# Minibinder mutations against an AraC-like protein

A lone tryptophan lay among the leucines and valines of the binding site on this target, an AraC-like protein from Gammaproteobacteria. A 65-residue minibinder was modelled against it. All structures were predictions, and every effect came from comparing computed complexes, not from measurement.

Target sequence: MSSIGQDPALRTQIPLLTALPRPVYARVESLARGSWTPWHSHPWAQLSYAITGVLSVRTRAGSFIAPPQSAVWIPAGLEHEVRSSAQAEMRSLYLDDSVVTGDTSRCRVLEVSLLLRELIRLFTSFPHDYDEAGR

Starting binder: MYSSRKSARGAAAAIAFVLFNPGATKESYLEKLAKYYPPETREEIEEVLEEVDEYLEEKYGEKFF

The binder's first helix ran from target F126 and F123, past L119, to the tryptophan, W73. Its third helix lay along target L115 and E118. Each mutant carried one mutation in the binder and was compared with the template, the best design up to that point.

## The first helix and the C-terminal loop

The first mutant changed I to Y at position 15, where isoleucine rested against target L119, I120 and F123. With this mutation in place, the binder was predicted to fall far short of the template. No reliable pose emerged, suggesting that the large, polar-tipped ring did not fit among these nonpolar residues.

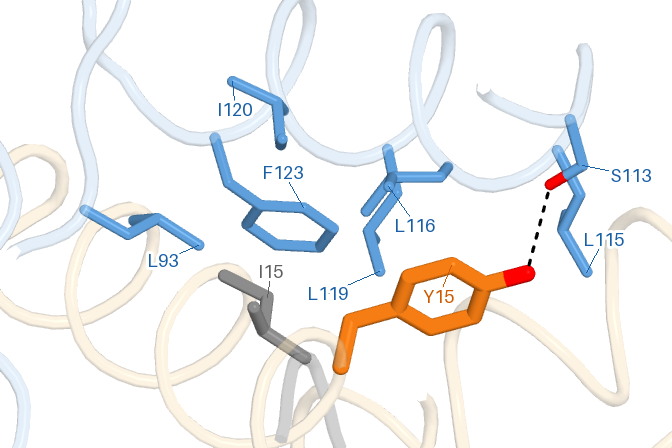
I to Y at position 15 near target L119, I120 and F123, with the old side chain gray, the new one orange and target residues blue. Dashes in these pictures mark polar contacts in a single prediction; the text follows the consensus of the predictions, so the two can differ.

F to R at position 20 removed a ring that touched target W73, L95, V100 and T104. The binder bearing it was expected to hold about as well as the template, which was retained. Arginine lay against target V99 and T101 and hydrogen-bonded to the S98 backbone, while binder R9 bonded to the target A133 backbone. These contacts may have offset the loss of the ring.

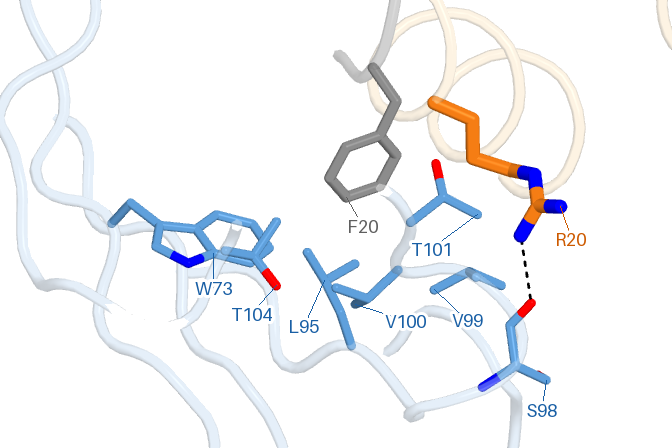
F to R at position 20, with target W73, L95, S98, V99 and T101.

E to Q at position 62 altered a loop residue with no steady target contact. It made no appreciable difference to predicted binding and was not kept. Glutamine only grazed target L114, so the charge at this peripheral position probably mattered little.

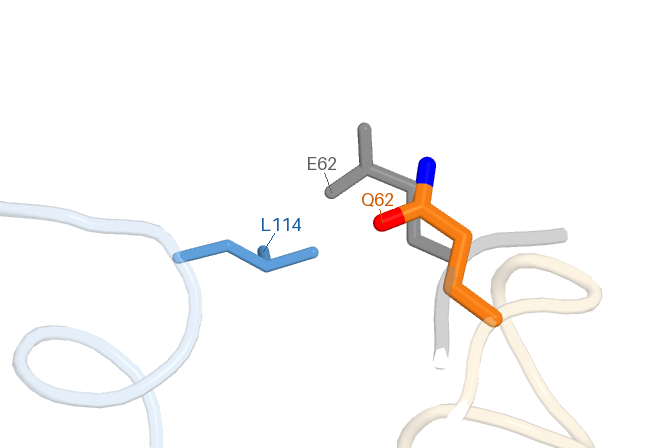
E to Q at position 62, with target L114.

A to L at position 16 enlarged a residue that just brushed target V99. After this mutation, the computed affinity was lower. Leucine reached target W73 and L95, but the binder shifted, and its A8, A11 and A12 lost contact with target F126, L122 and F123, respectively. The added bulk seemed to gain at one end of the helix at the other's expense.

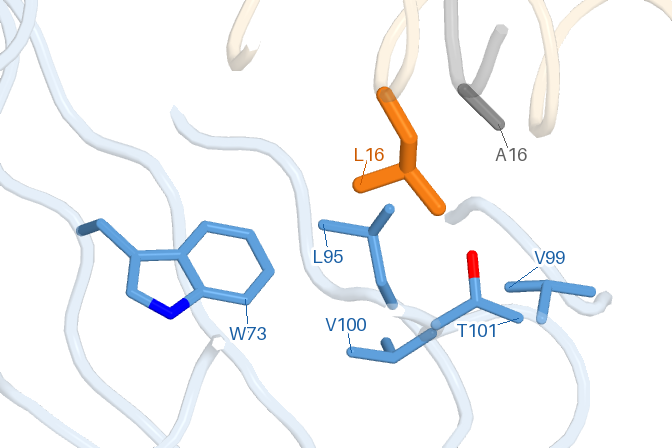
A to L at position 16, with target W73, L95 and V99.

I to E at position 15 put an acid in place of the side chain touching target L119, I120 and F123. With it, the modelled binder greatly underperformed the template. It had no dependable pose, probably because burying a charge among nonpolar residues is costly.

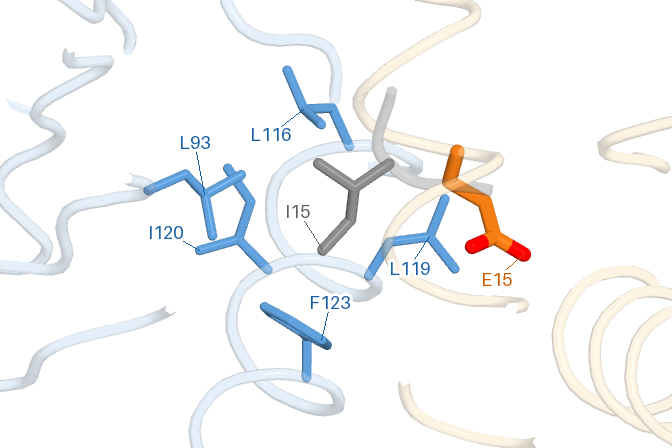
I to E at position 15, with target L119, I120 and F123.

## The surface around target W73

A to S at position 16 added a hydroxyl to the alanine near target V99. This mutant was predicted to bind less well than the template. Serine touched target V100 and hydrogen-bonded to the T101 backbone, yet the binder moved and lost the same contacts as with leucine. Even a small addition here apparently favored a poorer placement of the helix.

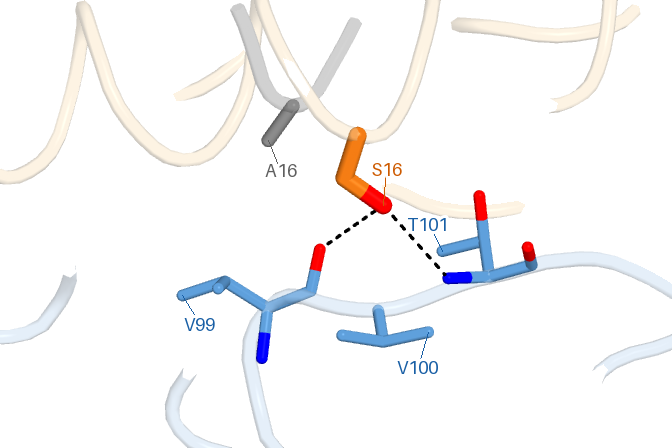
A to S at position 16, with target V99, V100 and T101.

F to L at position 20 replaced the ring lying against target W73, L95, V100 and T104. It hurt predicted binding severely. Leucine kept only V100, and binder K59 came close to the similarly charged target R121. Unlike arginine, leucine offered no hydrogen bond, which may have left the lost packing uncompensated.

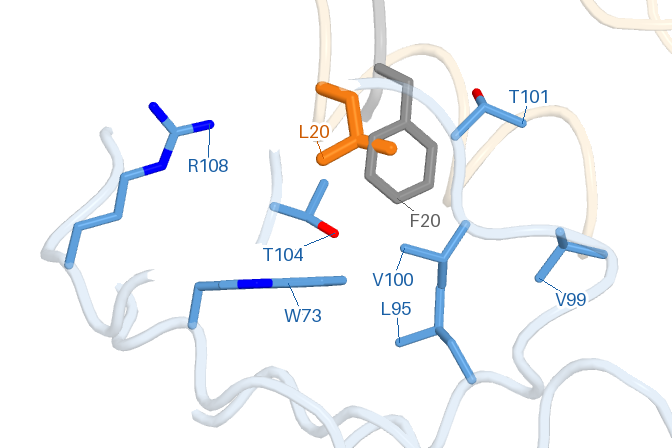
F to L at position 20, with target W73, L95, V100 and T104.

F to V at position 20 put a still smaller side chain in place of the same ring. The computed affinity fell. Valine touched target T101 and T104 but was evidently too short to reach W73 and L95. Binder L19 and Y36 gained contacts with target L116 and T101, perhaps explaining why it fared less badly than leucine.

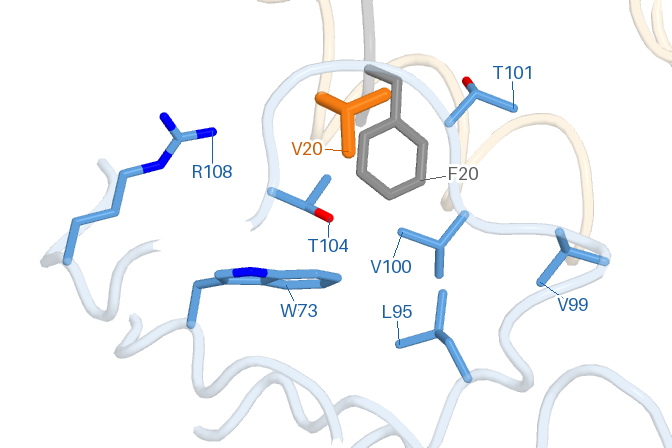
F to V at position 20, with target W73, L95, T101 and T104.

## The N-terminal end of the interface

K to I at position 6 changed a loop lysine that had no consistent contact with the target. With isoleucine in place, the binder was predicted to outbind the template. The new side chain settled against target L122, probably extending the nonpolar interface. This mutant became the template.

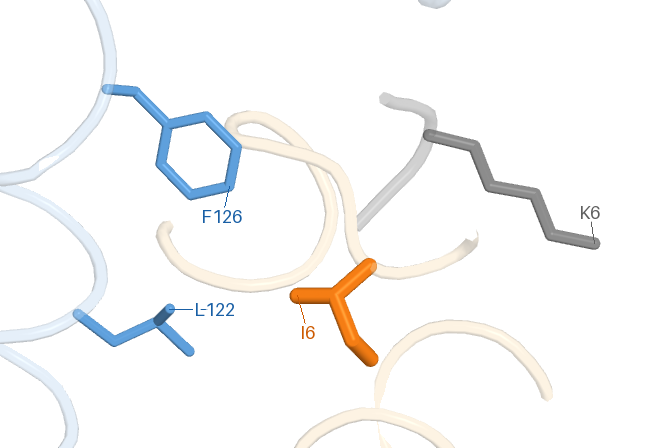
K to I at position 6, with target L122 and F126 and the old binder laid onto the new pose.

R to K at position 9 exchanged a residue in faint contact with target Y130 and E132. The binder bearing it was expected to hold about as well as the template, and the mutation was not adopted. Lysine skimmed the same residues and preserved the positive charge near E132, so it plausibly served the same role.

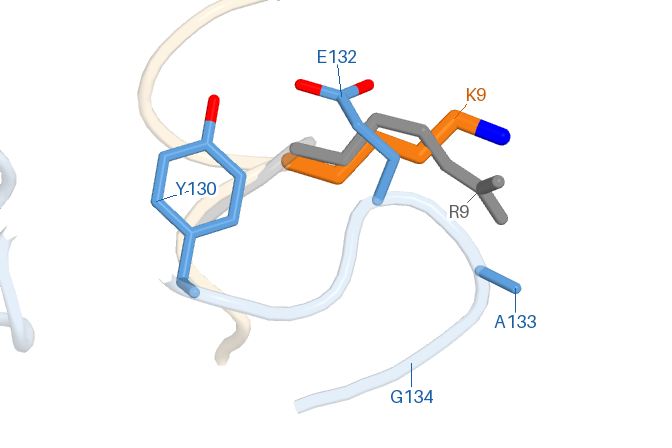
R to K at position 9, with target Y130 and E132.

## The leucine-rich middle of the site

L to Y at position 19 replaced the binder's contact with target L47. It was strongly detrimental to predicted binding. Tyrosine lay against target L116 instead, the pose changed, and binder A11 and V52 parted from target L122 and E118. The rigid ring probably could not occupy the space that leucine had filled.

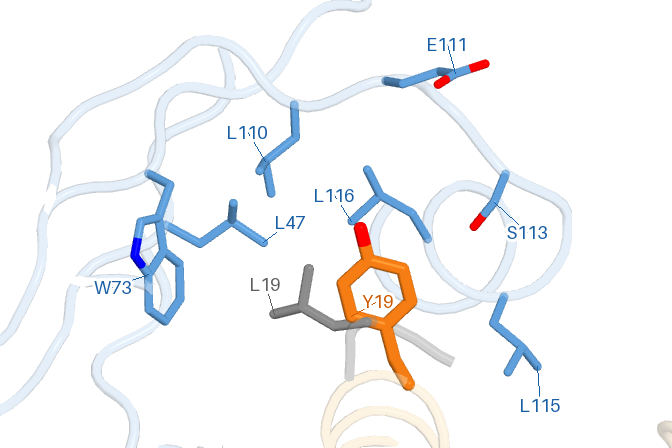
L to Y at position 19, with target L47, W73 and L116.

A to F at position 16 placed a ring where alanine had lightly touched target V99. Afterward, the computed affinity was much lower. Phenylalanine met target W73, V100, T101 and T104, but the displaced binder lost its contacts from I6 to target L122 and A8 to target F126, along with a hydrogen bond from Y2 to target E118. All three replacements thus moved the binder, suggesting that alanine let the helix seat best.

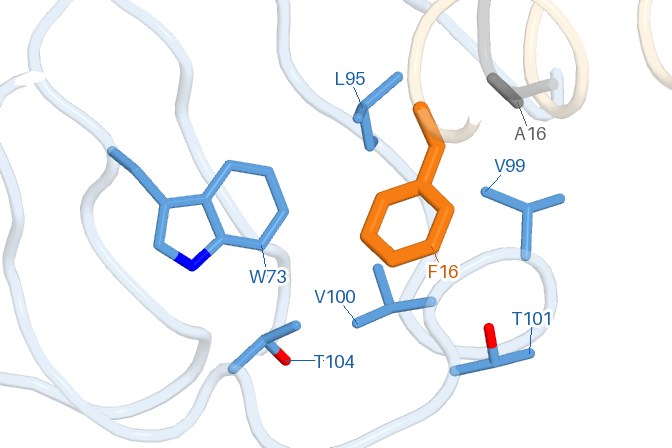
A to F at position 16, with target W73, V100, T101 and T104.

L to M at position 19 gave a more flexible side chain to the position touching target L47. With it, the modelled binder underperformed the template. Methionine kept L47 and added target W73, L95 and L116. These contacts did not explain the decline, though leucine's branched shape may simply have fitted better.

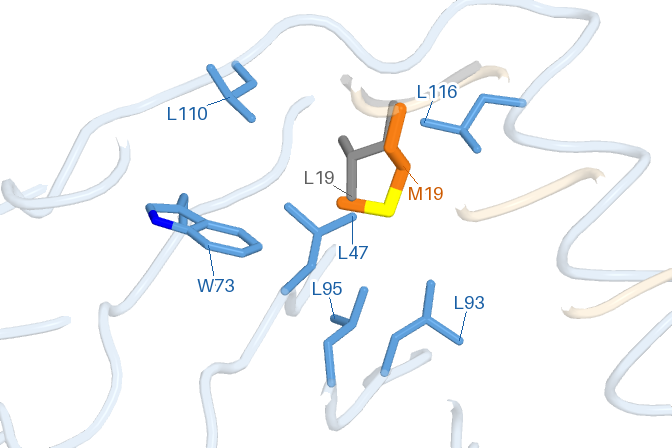
L to M at position 19, with target L47, W73, L95 and L116.

L to W at position 56 enlarged a third-helix residue lying against target L114, L115 and E118. This mutant was predicted to bind more weakly than the template. Tryptophan had the same neighbors, but the binder shifted, and its Y2, I6 and A8 lost their links to target E118, L122 and F126. The bulky ring likely pushed it out of position.

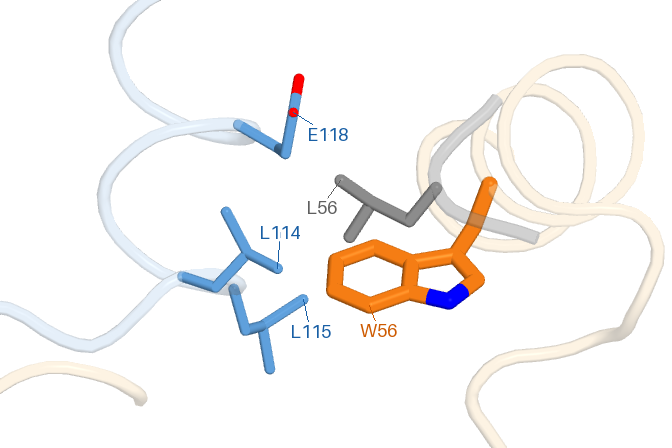
L to W at position 56, with target L114, L115 and E118.

I to V at position 15 removed one carbon from the side chain touching target L119, I120 and F123. It helped predicted binding. Valine kept L119 and I120 but not F123, while binder L19 gained target L116 and binder V52 gained target L119. A smaller, still nonpolar residue may have let both helices settle closer, consistent with the poor results for tyrosine and glutamate. This mutant, which also carried I6, became the template.

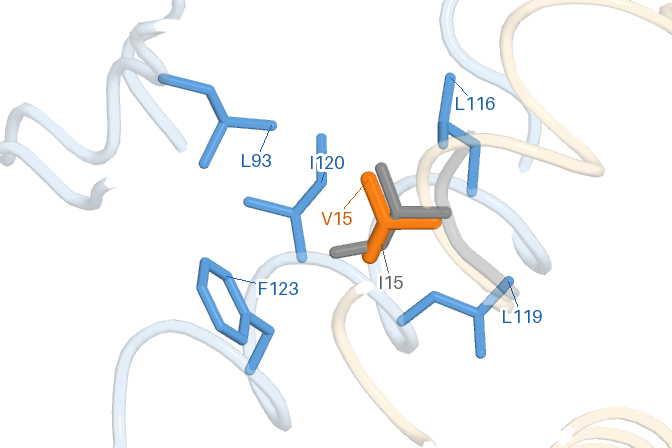
I to V at position 15, with target L116, L119, I120 and F123.

## Binder loops and the surface around target F123 and F126

P to S at position 38 altered a loop residue without stable target contact. After this mutation, the computed affinity was about the same, and the template stood. Serine also stayed clear of the target, which probably accounted for the lack of effect.

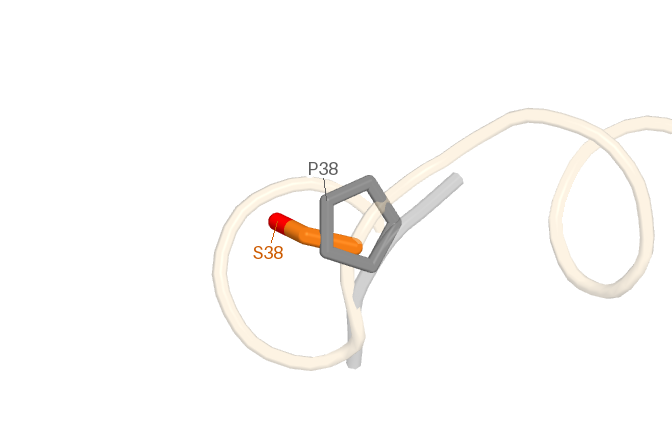
P to S at position 38, with no target residue close enough to be drawn.

S to V at position 7 replaced a loop serine that only grazed target F126. With valine in place, the binder was predicted to fall well below the template. Valine made fuller contact with F126, while binder Y2 no longer rested against target E118. The contacts hardly explained so large a loss, but branching may have disturbed the entry into the first helix.

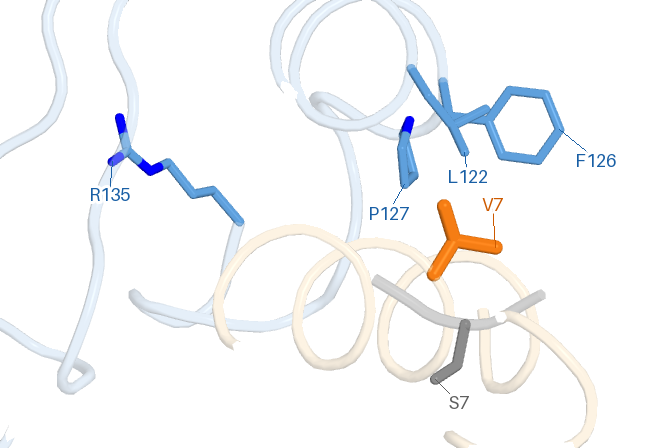
S to V at position 7, with target L122 and F126.

R to Y at position 9 removed an arginine that now lay against target E132. The binder bearing it was expected to hold far less well than the template. Tyrosine lost E132 and only brushed target P23. Since lysine had been tolerated in the earlier template, a flexible, positive side chain seemed to suit this acidic neighbor.

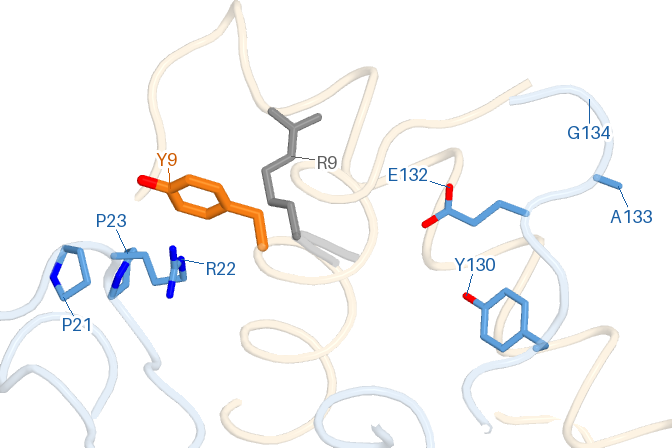
R to Y at position 9, with target P23, Y130 and E132.

A to V at position 12 enlarged a residue set against target V24 and F123. It sharply reduced predicted binding. Valine kept both neighbors, but binder A11 lost target L122 and binder V15 lost target I120. The extra methyl groups probably held the helix away from the surface.

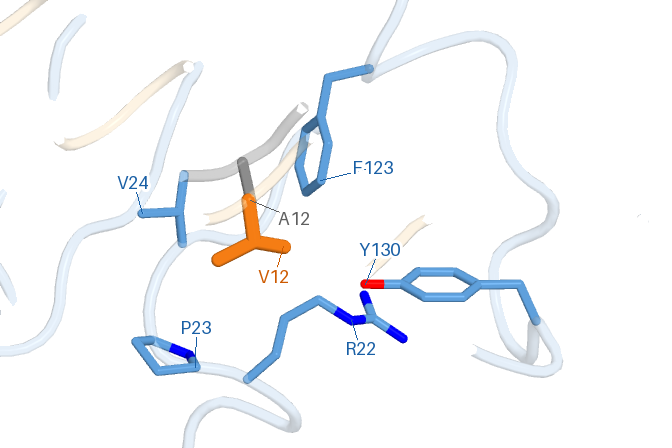
A to V at position 12, with target V24 and F123.

## What the target favored

The best design overall combined K to I at position 6 with I to V at position 15. Its interface was modelled with confidence, and it was predicted to bind far better than the starting binder.

Final binder: MYSSRISARGAAAAVAFVLFNPGATKESYLEKLAKYYPPETREEIEEVLEEVDEYLEEKYGEKFF

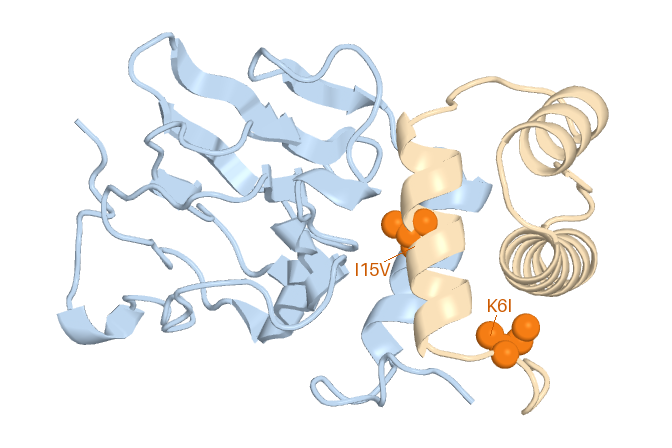
The final complex, with the target pale blue, the binder pale orange and the side chains that differ from the start as orange spheres.

The predictions favored a closely seated, largely nonpolar first helix. Alanine was preferred at binder position 12, facing target V24 and F123, and at 16, near target V99. Valine suited position 15 against target L119 and I120, and leucine suited 19 against target L47 and L116. At 20, phenylalanine covered target W73 and L95, and only arginine matched it among the replacements tried.

Around this core, the models favored isoleucine at binder position 6 against target L122, serine over valine at 7, and a positive residue at 9 near target E132. On the third helix, leucine was preferred to tryptophan at 56, beside target L114, L115 and E118. The mutations at 38 and 62 mattered little.

The predictions argued against a ring or an acid at 15, a shorter aliphatic residue at 20, tyrosine at 9, and larger or longer side chains at 12, 16, 19 and 56. New local contacts were a poor trade when they came with the loss of the binder's hold on target L122, F123 and F126.